# Designing a minibinder against a HicA toxin

The target is a bacterial HicA family toxin from a type II toxin-antitoxin system.

Target sequence: MLKNISWRKLVQKFKRLGFDGPYSGGRHLFMVKKELKVRIPNPHRGDISKHLVAEILKQSGISMSDWESV

Starting minibinder, 78 residues: QNHQQQAEQEEAERRARVEVRVLFQELVEATGGKPPVSASDARYIFETRLSQTGSPQAGLRALRRFFDKVLAILAAEQ

Predicted complex (target, then binder):
């Protein structure tokens, strides 16, 4: 079940899934695994909404089971 | 591509970015002033799809779909 999470927690989960970063691409942040390049929202004070988390996973091709395992 | 085509593409992108702000304001109104996502989140959705496709129209469609899902989830939680 997706929950709101902090920006740091989002990045930690991506790292556990084997992504490196975040790196800056100008106005955007991204993380990289092999040939995959995934845009990451810029950091902000509040939690990242579960709605945005769901969209990030869809665009990244990360399964819910993998996401919940880390 | 020539300068005329580049200018037309940039103008289409500019118009679409105005529409992003309009769509976000509609979400603000639909959620009673308490949207569960920010204006910068809306911009992120649009710009990510624009970058992938080169199409401002695809970016706007992705944003509309995202907002529709947000509203459907909120309605289901009533």
């Amino acid at each position: 079940m997706l929950k709101n999470i902090s920006w740091r927690k989002l990045v930690q989960k991506f790292k556990r899934l084997g992504f490196d970063g975040p790196y800056s691409g100008g106005r955007h942040l991204f993380m990289v695994k092999k040939e995959l390049k995934v845009r990451i929202p810029n950091p902000h004070r509040g939690d990242i909404s579960k709605h945005l988390v769901a969209e990030i996973l869809k665009q990244s091709g990360i399964s819910m089971s993998d996401w919940e395992s880390v | 591509q020539n300068h005329q085509q580049q200018a037309e593409q940039e103008e289409a992108e500019r118009r679409a970015r105005v529409e992003v702000r309009v769509l976000f304001q509609e979400l603000v109104e639909a959620t009673g002033g308490k949207p569960p996502v920010s204006a910068s989140d809306a911009r992120y959705i649009f710009e990510t799809r624009l970058s992938q496709t080169g199409s401002p129209q695809a970016g706007l469609r992705a944003l509309r779909r995202f907002f529709d899902k947000v509203l459907a989830i909120l309605a289901a939680e009533q």

The target site combines a helical face carrying H51, L52, E55 and I56 with a strand at R39 and neighboring loops. The binder meets it through helices 2 and 3 and the loop before helix 2. All structures and binding effects here are computed estimates that await experimental testing.

Each design mutates the working design, the best binder so far. Target residues are marked as such; all others belong to the binder.

## 1. D41M+I45V+F66W

D41, I45 and F66 all touch target L52. The latter two also meet target E55, and F66 reaches target H51. What happens when all three change?

Result: The predicted effect is strongly negative. No reliable binding arrangement emerges. Packing around target L52 may be disrupted, but no single mutation can be blamed.

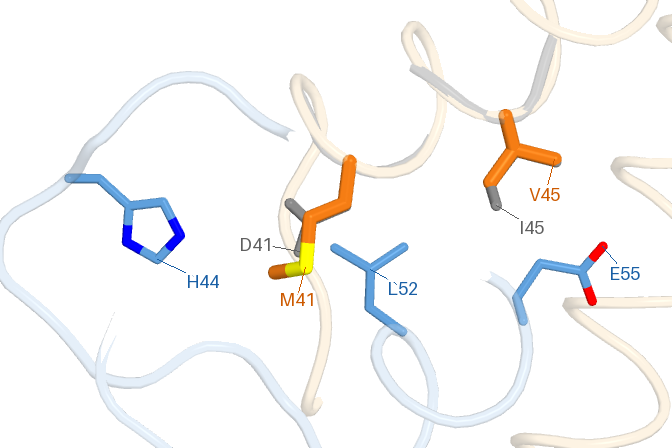
D41M+I45V overlaid on the earlier pose near target H44, L52 and E55, with old side chains gray, new ones orange and target residues blue. In every panel, a dashed line is a polar contact in that particular model; a bond that most other predictions lack is treated as absent in the text.

## 2. D41Y+Y44L

D41 touches target L52, while Y44 hydrogen-bonds to the target R39 backbone and rests against target R39, I40, P41, L52 and I56. How do tyrosine at 41 and leucine at 44 fare?

Result: The pair has a large negative predicted effect, leaving the binder's placement uncertain. A tyrosine one turn away probably cannot replace the contacts of Y44.

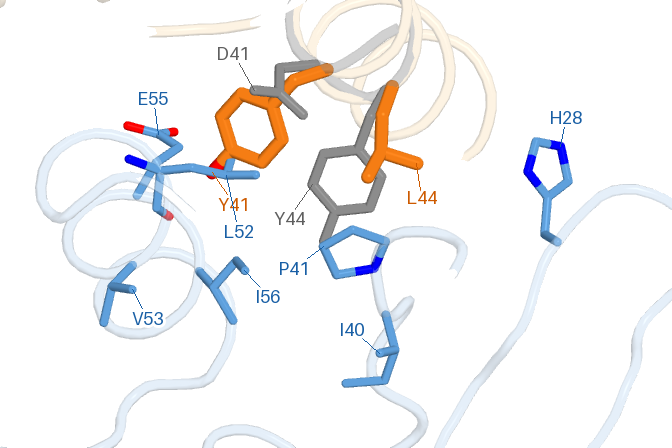
D41Y+Y44L overlaid on the earlier pose near target I40, P41, L52 and I56.

## 3. Y44V

Y44 spans the target's R39 strand and its helix at L52 and I56. What does valine do here?

Result: Again the predicted effect is strongly negative, with no dependable pose. This isolates Y44 as important, probably because valine lacks both the ring's reach and its hydrogen-bonding hydroxyl.

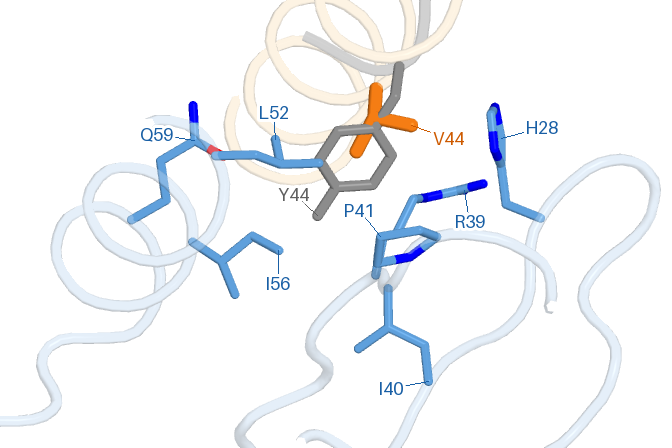
Y44V among target R39, I40, P41, L52 and I56.

## 4. K34N

K34 lies in a loop and has no stable target contact. Does asparagine make a difference?

Result: The predicted effect is positive, and K34N enters the working design. N34 makes no stable contact either. Elsewhere, V37 and D41 engage target S49, and S40 meets target H44, while bonds from P36, S51 and E77 to target S49, R39 and K50, respectively, disappear. The loop may settle differently, but these contacts do not clearly explain the gain.

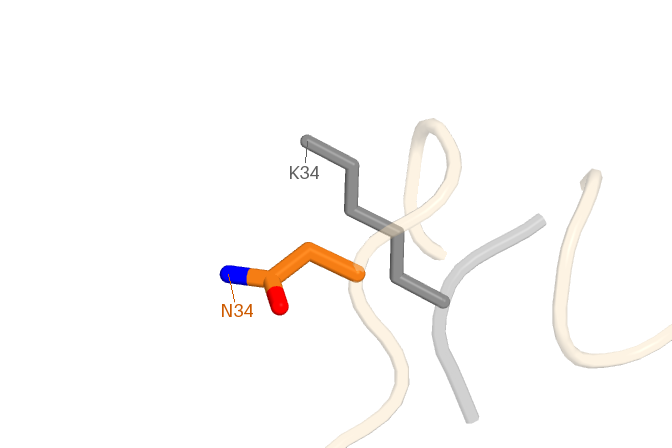
K34N, with no target residue near enough to draw.

## 5. A30K+S40D+R43Q

S40 in helix 2 touches target H44; A30 in helix 1 and R43 in helix 2 have no lasting target contacts. What follows from changing their charges?

Result: The predicted effect is neutral, so the mutations are not kept. D40 only grazes target H44, and K30 and Q43 find no partners. E77 regains its salt bridge to target K50 while V37 leaves target S49, changes that may offset each other.

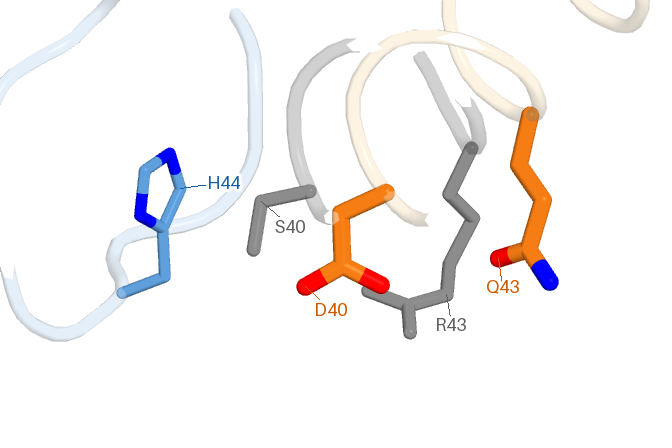
S40D+R43Q near target H44.

## 6. E47D+F66S

E47 brushes target R39, and F66 in helix 3 covers target H51, L52 and E55. How do smaller side chains perform?

Result: A large negative effect is predicted, and the complex is poorly defined. Losing the aromatic surface of F66 is a plausible cause, though E47D may contribute.

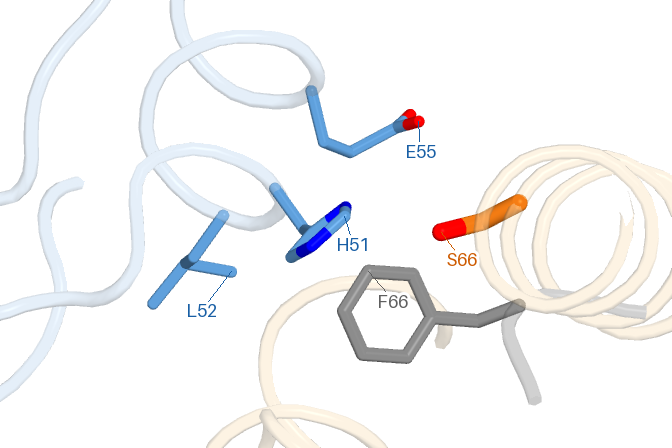
F66S beside target H51, L52 and E55.

## 7. R17D+S40D

R17 in helix 1 sits near the likewise positive target R27, and S40 touches target H44. What do two aspartates bring?

Result: The predicted effect is strongly positive, and both are carried forward. D17 has no stable contact, and D40 rests against target H44. E77 recovers its salt bridge to target K50, while T48 loosens from target R39. Relief of repulsion at 17 is a likely reason, since S40D also appears in neutral design 5, but neither mutation is tested alone.

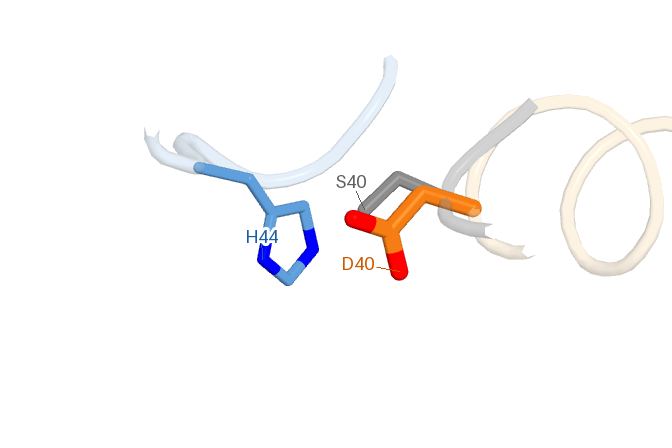
S40D beside target H44.

## 8. S51D

In the current working design, S51 in helix 2 hydrogen-bonds to target R39. Does a negative charge here matter?

Result: Predicted binding is essentially unchanged, and S51 stays. D51 forms salt bridges with target R27 and R39, and T48 returns to target R39. The cost of stripping water from these charges may cancel their attraction.

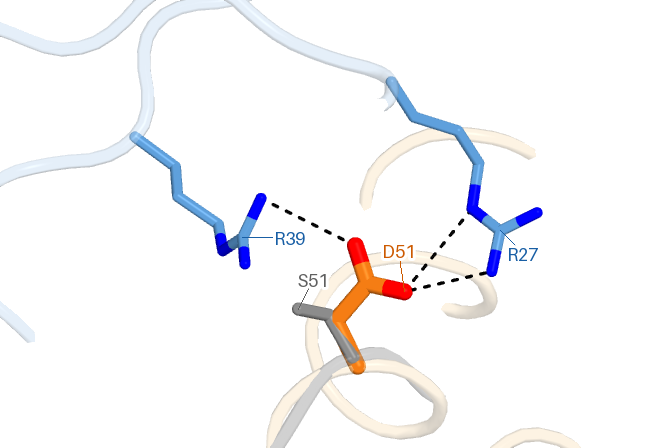
S51D with target R27 and R39.

## 9. F66R+V70F

F66 and V70 both lie against target H51, with F66 also meeting target L52 and E55. How does this patch respond to arginine and phenylalanine?

Result: The predicted effect is sharply negative, and no convincing pose remains. A charge beside target L52, extra bulk beside target H51, or both could spoil the fit.

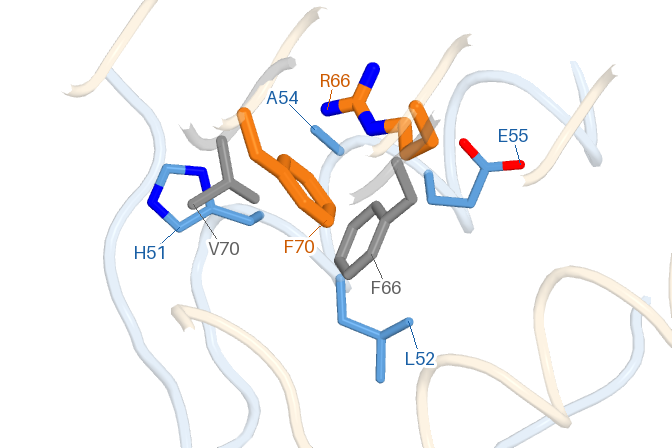
F66R+V70F facing target H51, L52, A54 and E55.

## 10. D40L+F66Y

D40 touches target H44, while F66 contacts target H51, L52 and E55. What if the first becomes hydrophobic and the second gains a hydroxyl?

Result: Together they have a strongly negative predicted effect. L40 still touches target H44. Y66 keeps target H51 and E55 but trades packing against target L52 for a hydrogen bond to its backbone. That trade, or the lost charge at 40, may be costly.

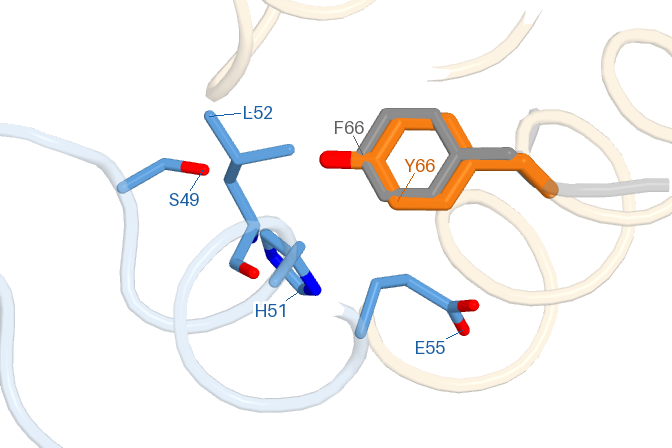
F66Y near target S49, H51, L52 and E55.

## 11. D41I

D41 now hydrogen-bonds to target S49 as well as touching target L52. How does isoleucine suit this position?

Result: The effect is predicted to be strongly negative, with no trustworthy placement of the binder. Isoleucine's side chain cannot hydrogen-bond, suggesting that polar contact matters here despite the neighboring leucine.

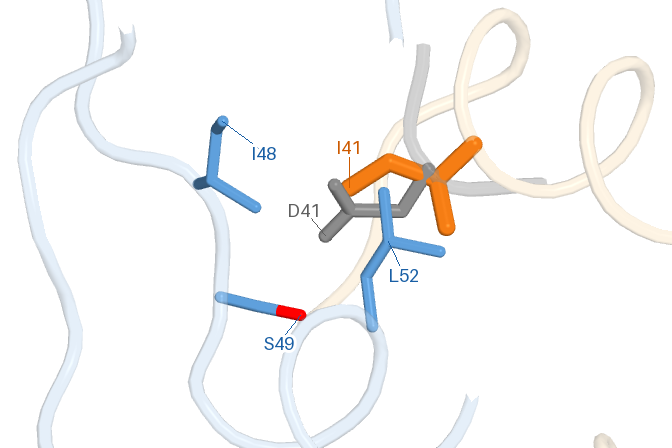
D41I beside target I48, S49 and L52.

## 12. T48N+K69Q+I73E

T48 skims target R39 and Q59. In helix 3, K69 pairs with target E55 but lies near positive target K58, and I73 touches target H51. What comes of these polar replacements?

Result: A positive effect is predicted, and all three join the working design. N48 rests against target R39 and hydrogen-bonds to target Q59. E73 adds a hydrogen bond while still touching target H51, and Q69 only grazes target E55 and K58. Farther away, S38, D40 and D41 engage target R45, with D40 leaving target H44. New polar bonds and reduced repulsion may both help, but the credit belongs to the set.

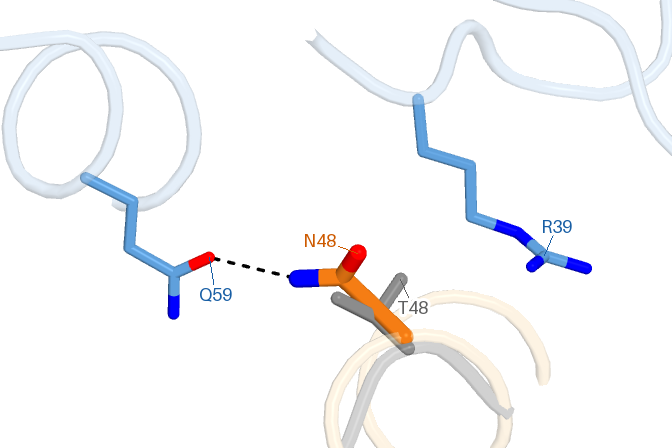
T48N with target R39 and Q59.

## 13. N48Q

N48 contacts target R39 and hydrogen-bonds to target Q59. What does lengthening it by one carbon do?

Result: The predicted effect is negative. Q48 makes little contact with either partner, and S38, D40 and D41 lose target R45. The shorter amide seems better matched to the spacing.

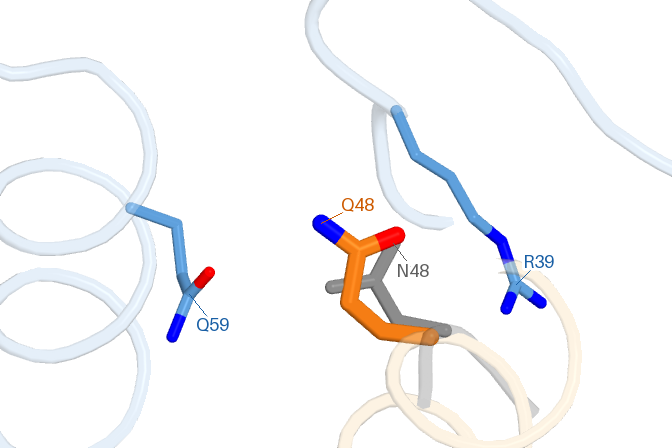
N48Q with target R39 and Q59.

## 14. P36N

P36, in the loop before helix 2, leans on target H51. How does asparagine compare?

Result: This mutation has a large negative predicted effect. N36 scarcely reaches target S49 and H51. The contacts with target R45 vanish, although D40 regains target H44 and E47 gains a backbone hydrogen bond with target R39. Proline probably supplies both packing and a useful loop shape.

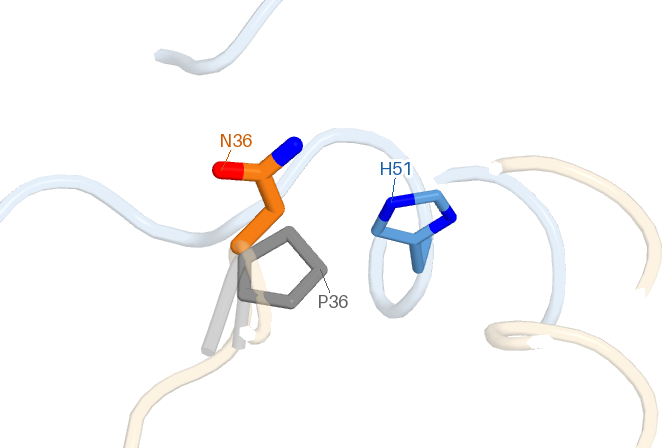
P36N beside target H51.

## 15. I45K+E47D+E73M

I45 touches target L52 and E55, E47 now forms a salt bridge with target R39, and E73 hydrogen-bonds to target H51. What is the effect of replacing them together?

Result: The prediction is strongly negative, and the binder has no well-defined position. Burying lysine near target L52 may hurt, as may shortening E47 or losing the E73 bond; the causes cannot be separated.

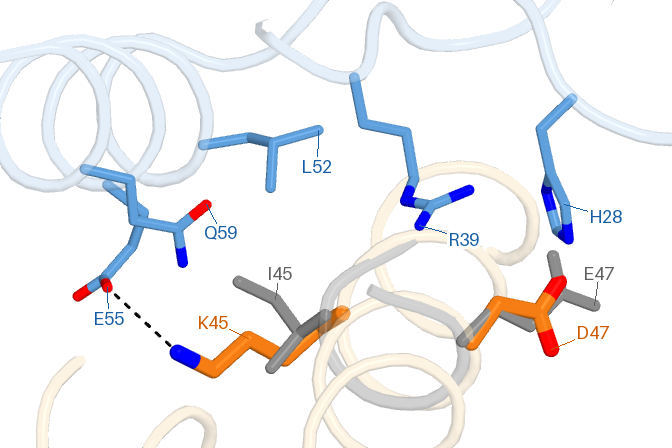
I45K+E47D near target R39, L52, E55 and Q59.

## 16. D41S+E73V

D41 forms a salt bridge with target R45, hydrogen-bonds to target S49 and touches target L52. E73 bonds to target H51. How do smaller, uncharged residues fare?

Result: Their predicted effect is heavily negative. S41 merely brushes target L52, and V73 touches target H51 without a hydrogen bond. P36 gains a backbone bond with target S49, but V37 loses that residue and S38 loses target R45. The thinner polar network probably accounts for the decline.

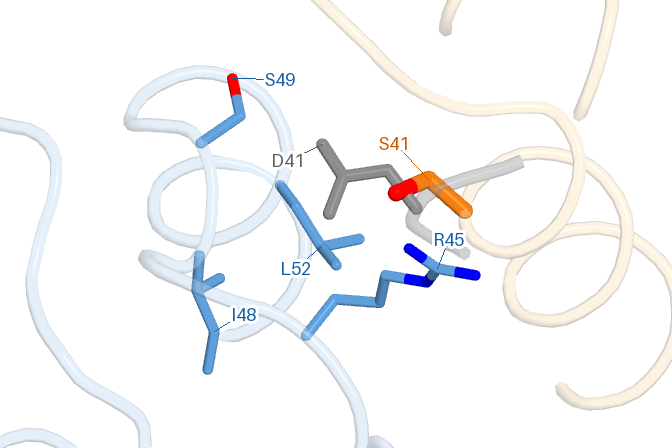
D41S among target R45, I48, S49 and L52.

## 17. S38A

Loop residue S38 hydrogen-bonds to target R45. Does removing its hydroxyl matter?

Result: The predicted effect is large and negative. A38 has no stable target contact, while other contacts persist, which points to the lost hydrogen bond as the likely cause.

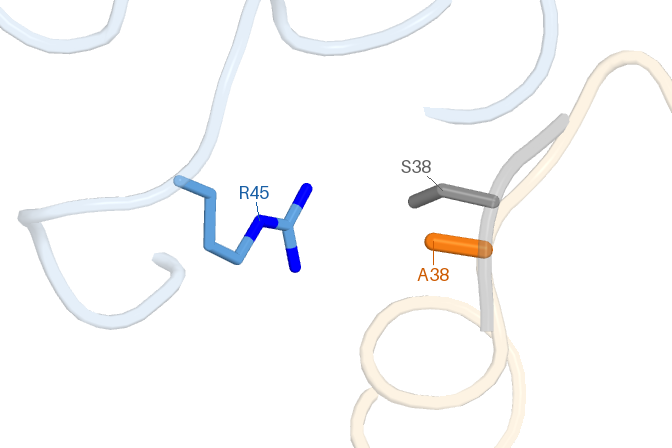
S38A near target R45.

## 18. F66Y

F66 now sits against target H51 and L52. What does tyrosine do on its own?

Result: A strongly negative effect is predicted, with no reliable pose. The added hydroxyl may crowd this patch or be costly to bury, which would also fit design 10.

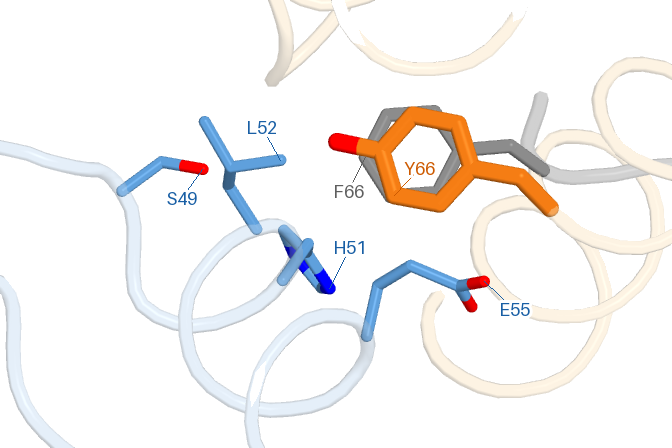
F66Y alongside target S49, H51, L52 and E55.

## The final design and what the target wants

Design 12 is the best overall, carrying R17D+K34N+S40D+T48N+K69Q+I73E. Relative to the start, the predicted effect is strongly positive, and the interface is modelled with confidence.

Final sequence: QNHQQQAEQEEAERRADVEVRVLFQELVEATGGNPPVSADDARYIFENRLSQTGSPQAGLRALRRFFDQVLAELAAEQ

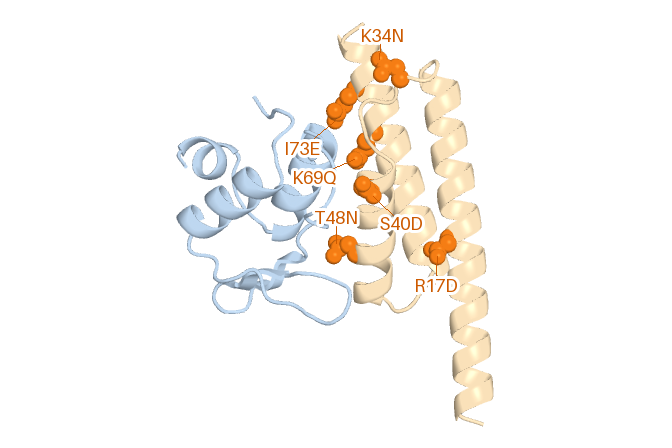
The final complex, with the target pale blue, the binder pale orange and side chains that differ from the start as orange spheres.

The predictions favor a hydrophobic center around target H51, L52 and I56. Tyrosine at 44 supplies broad packing and a bond to the target R39 backbone, phenylalanine at 66 offers a nonpolar ring, and proline at 36 meets target H51. I45 and V70 complete this patch, although neither is mutated alone.

Around that center, they favor polar side chains of suitable length: S38 and D41 for target R45, D41 also for target S49, and asparagine rather than glutamine at 48 for target Q59. Acidic D40, E47, E73 and E77 face target R45, R39, H51 and K50, respectively, though their individual value is less certain.

The predictions argue against shrinking Y44, adding a hydroxyl to F66, replacing the loop proline with asparagine or removing the polar groups at 38 and 41. Positive charge near target R27 and K58 is probably best avoided too, while extra salt bridges, as at binder position 51, do not necessarily improve predicted binding.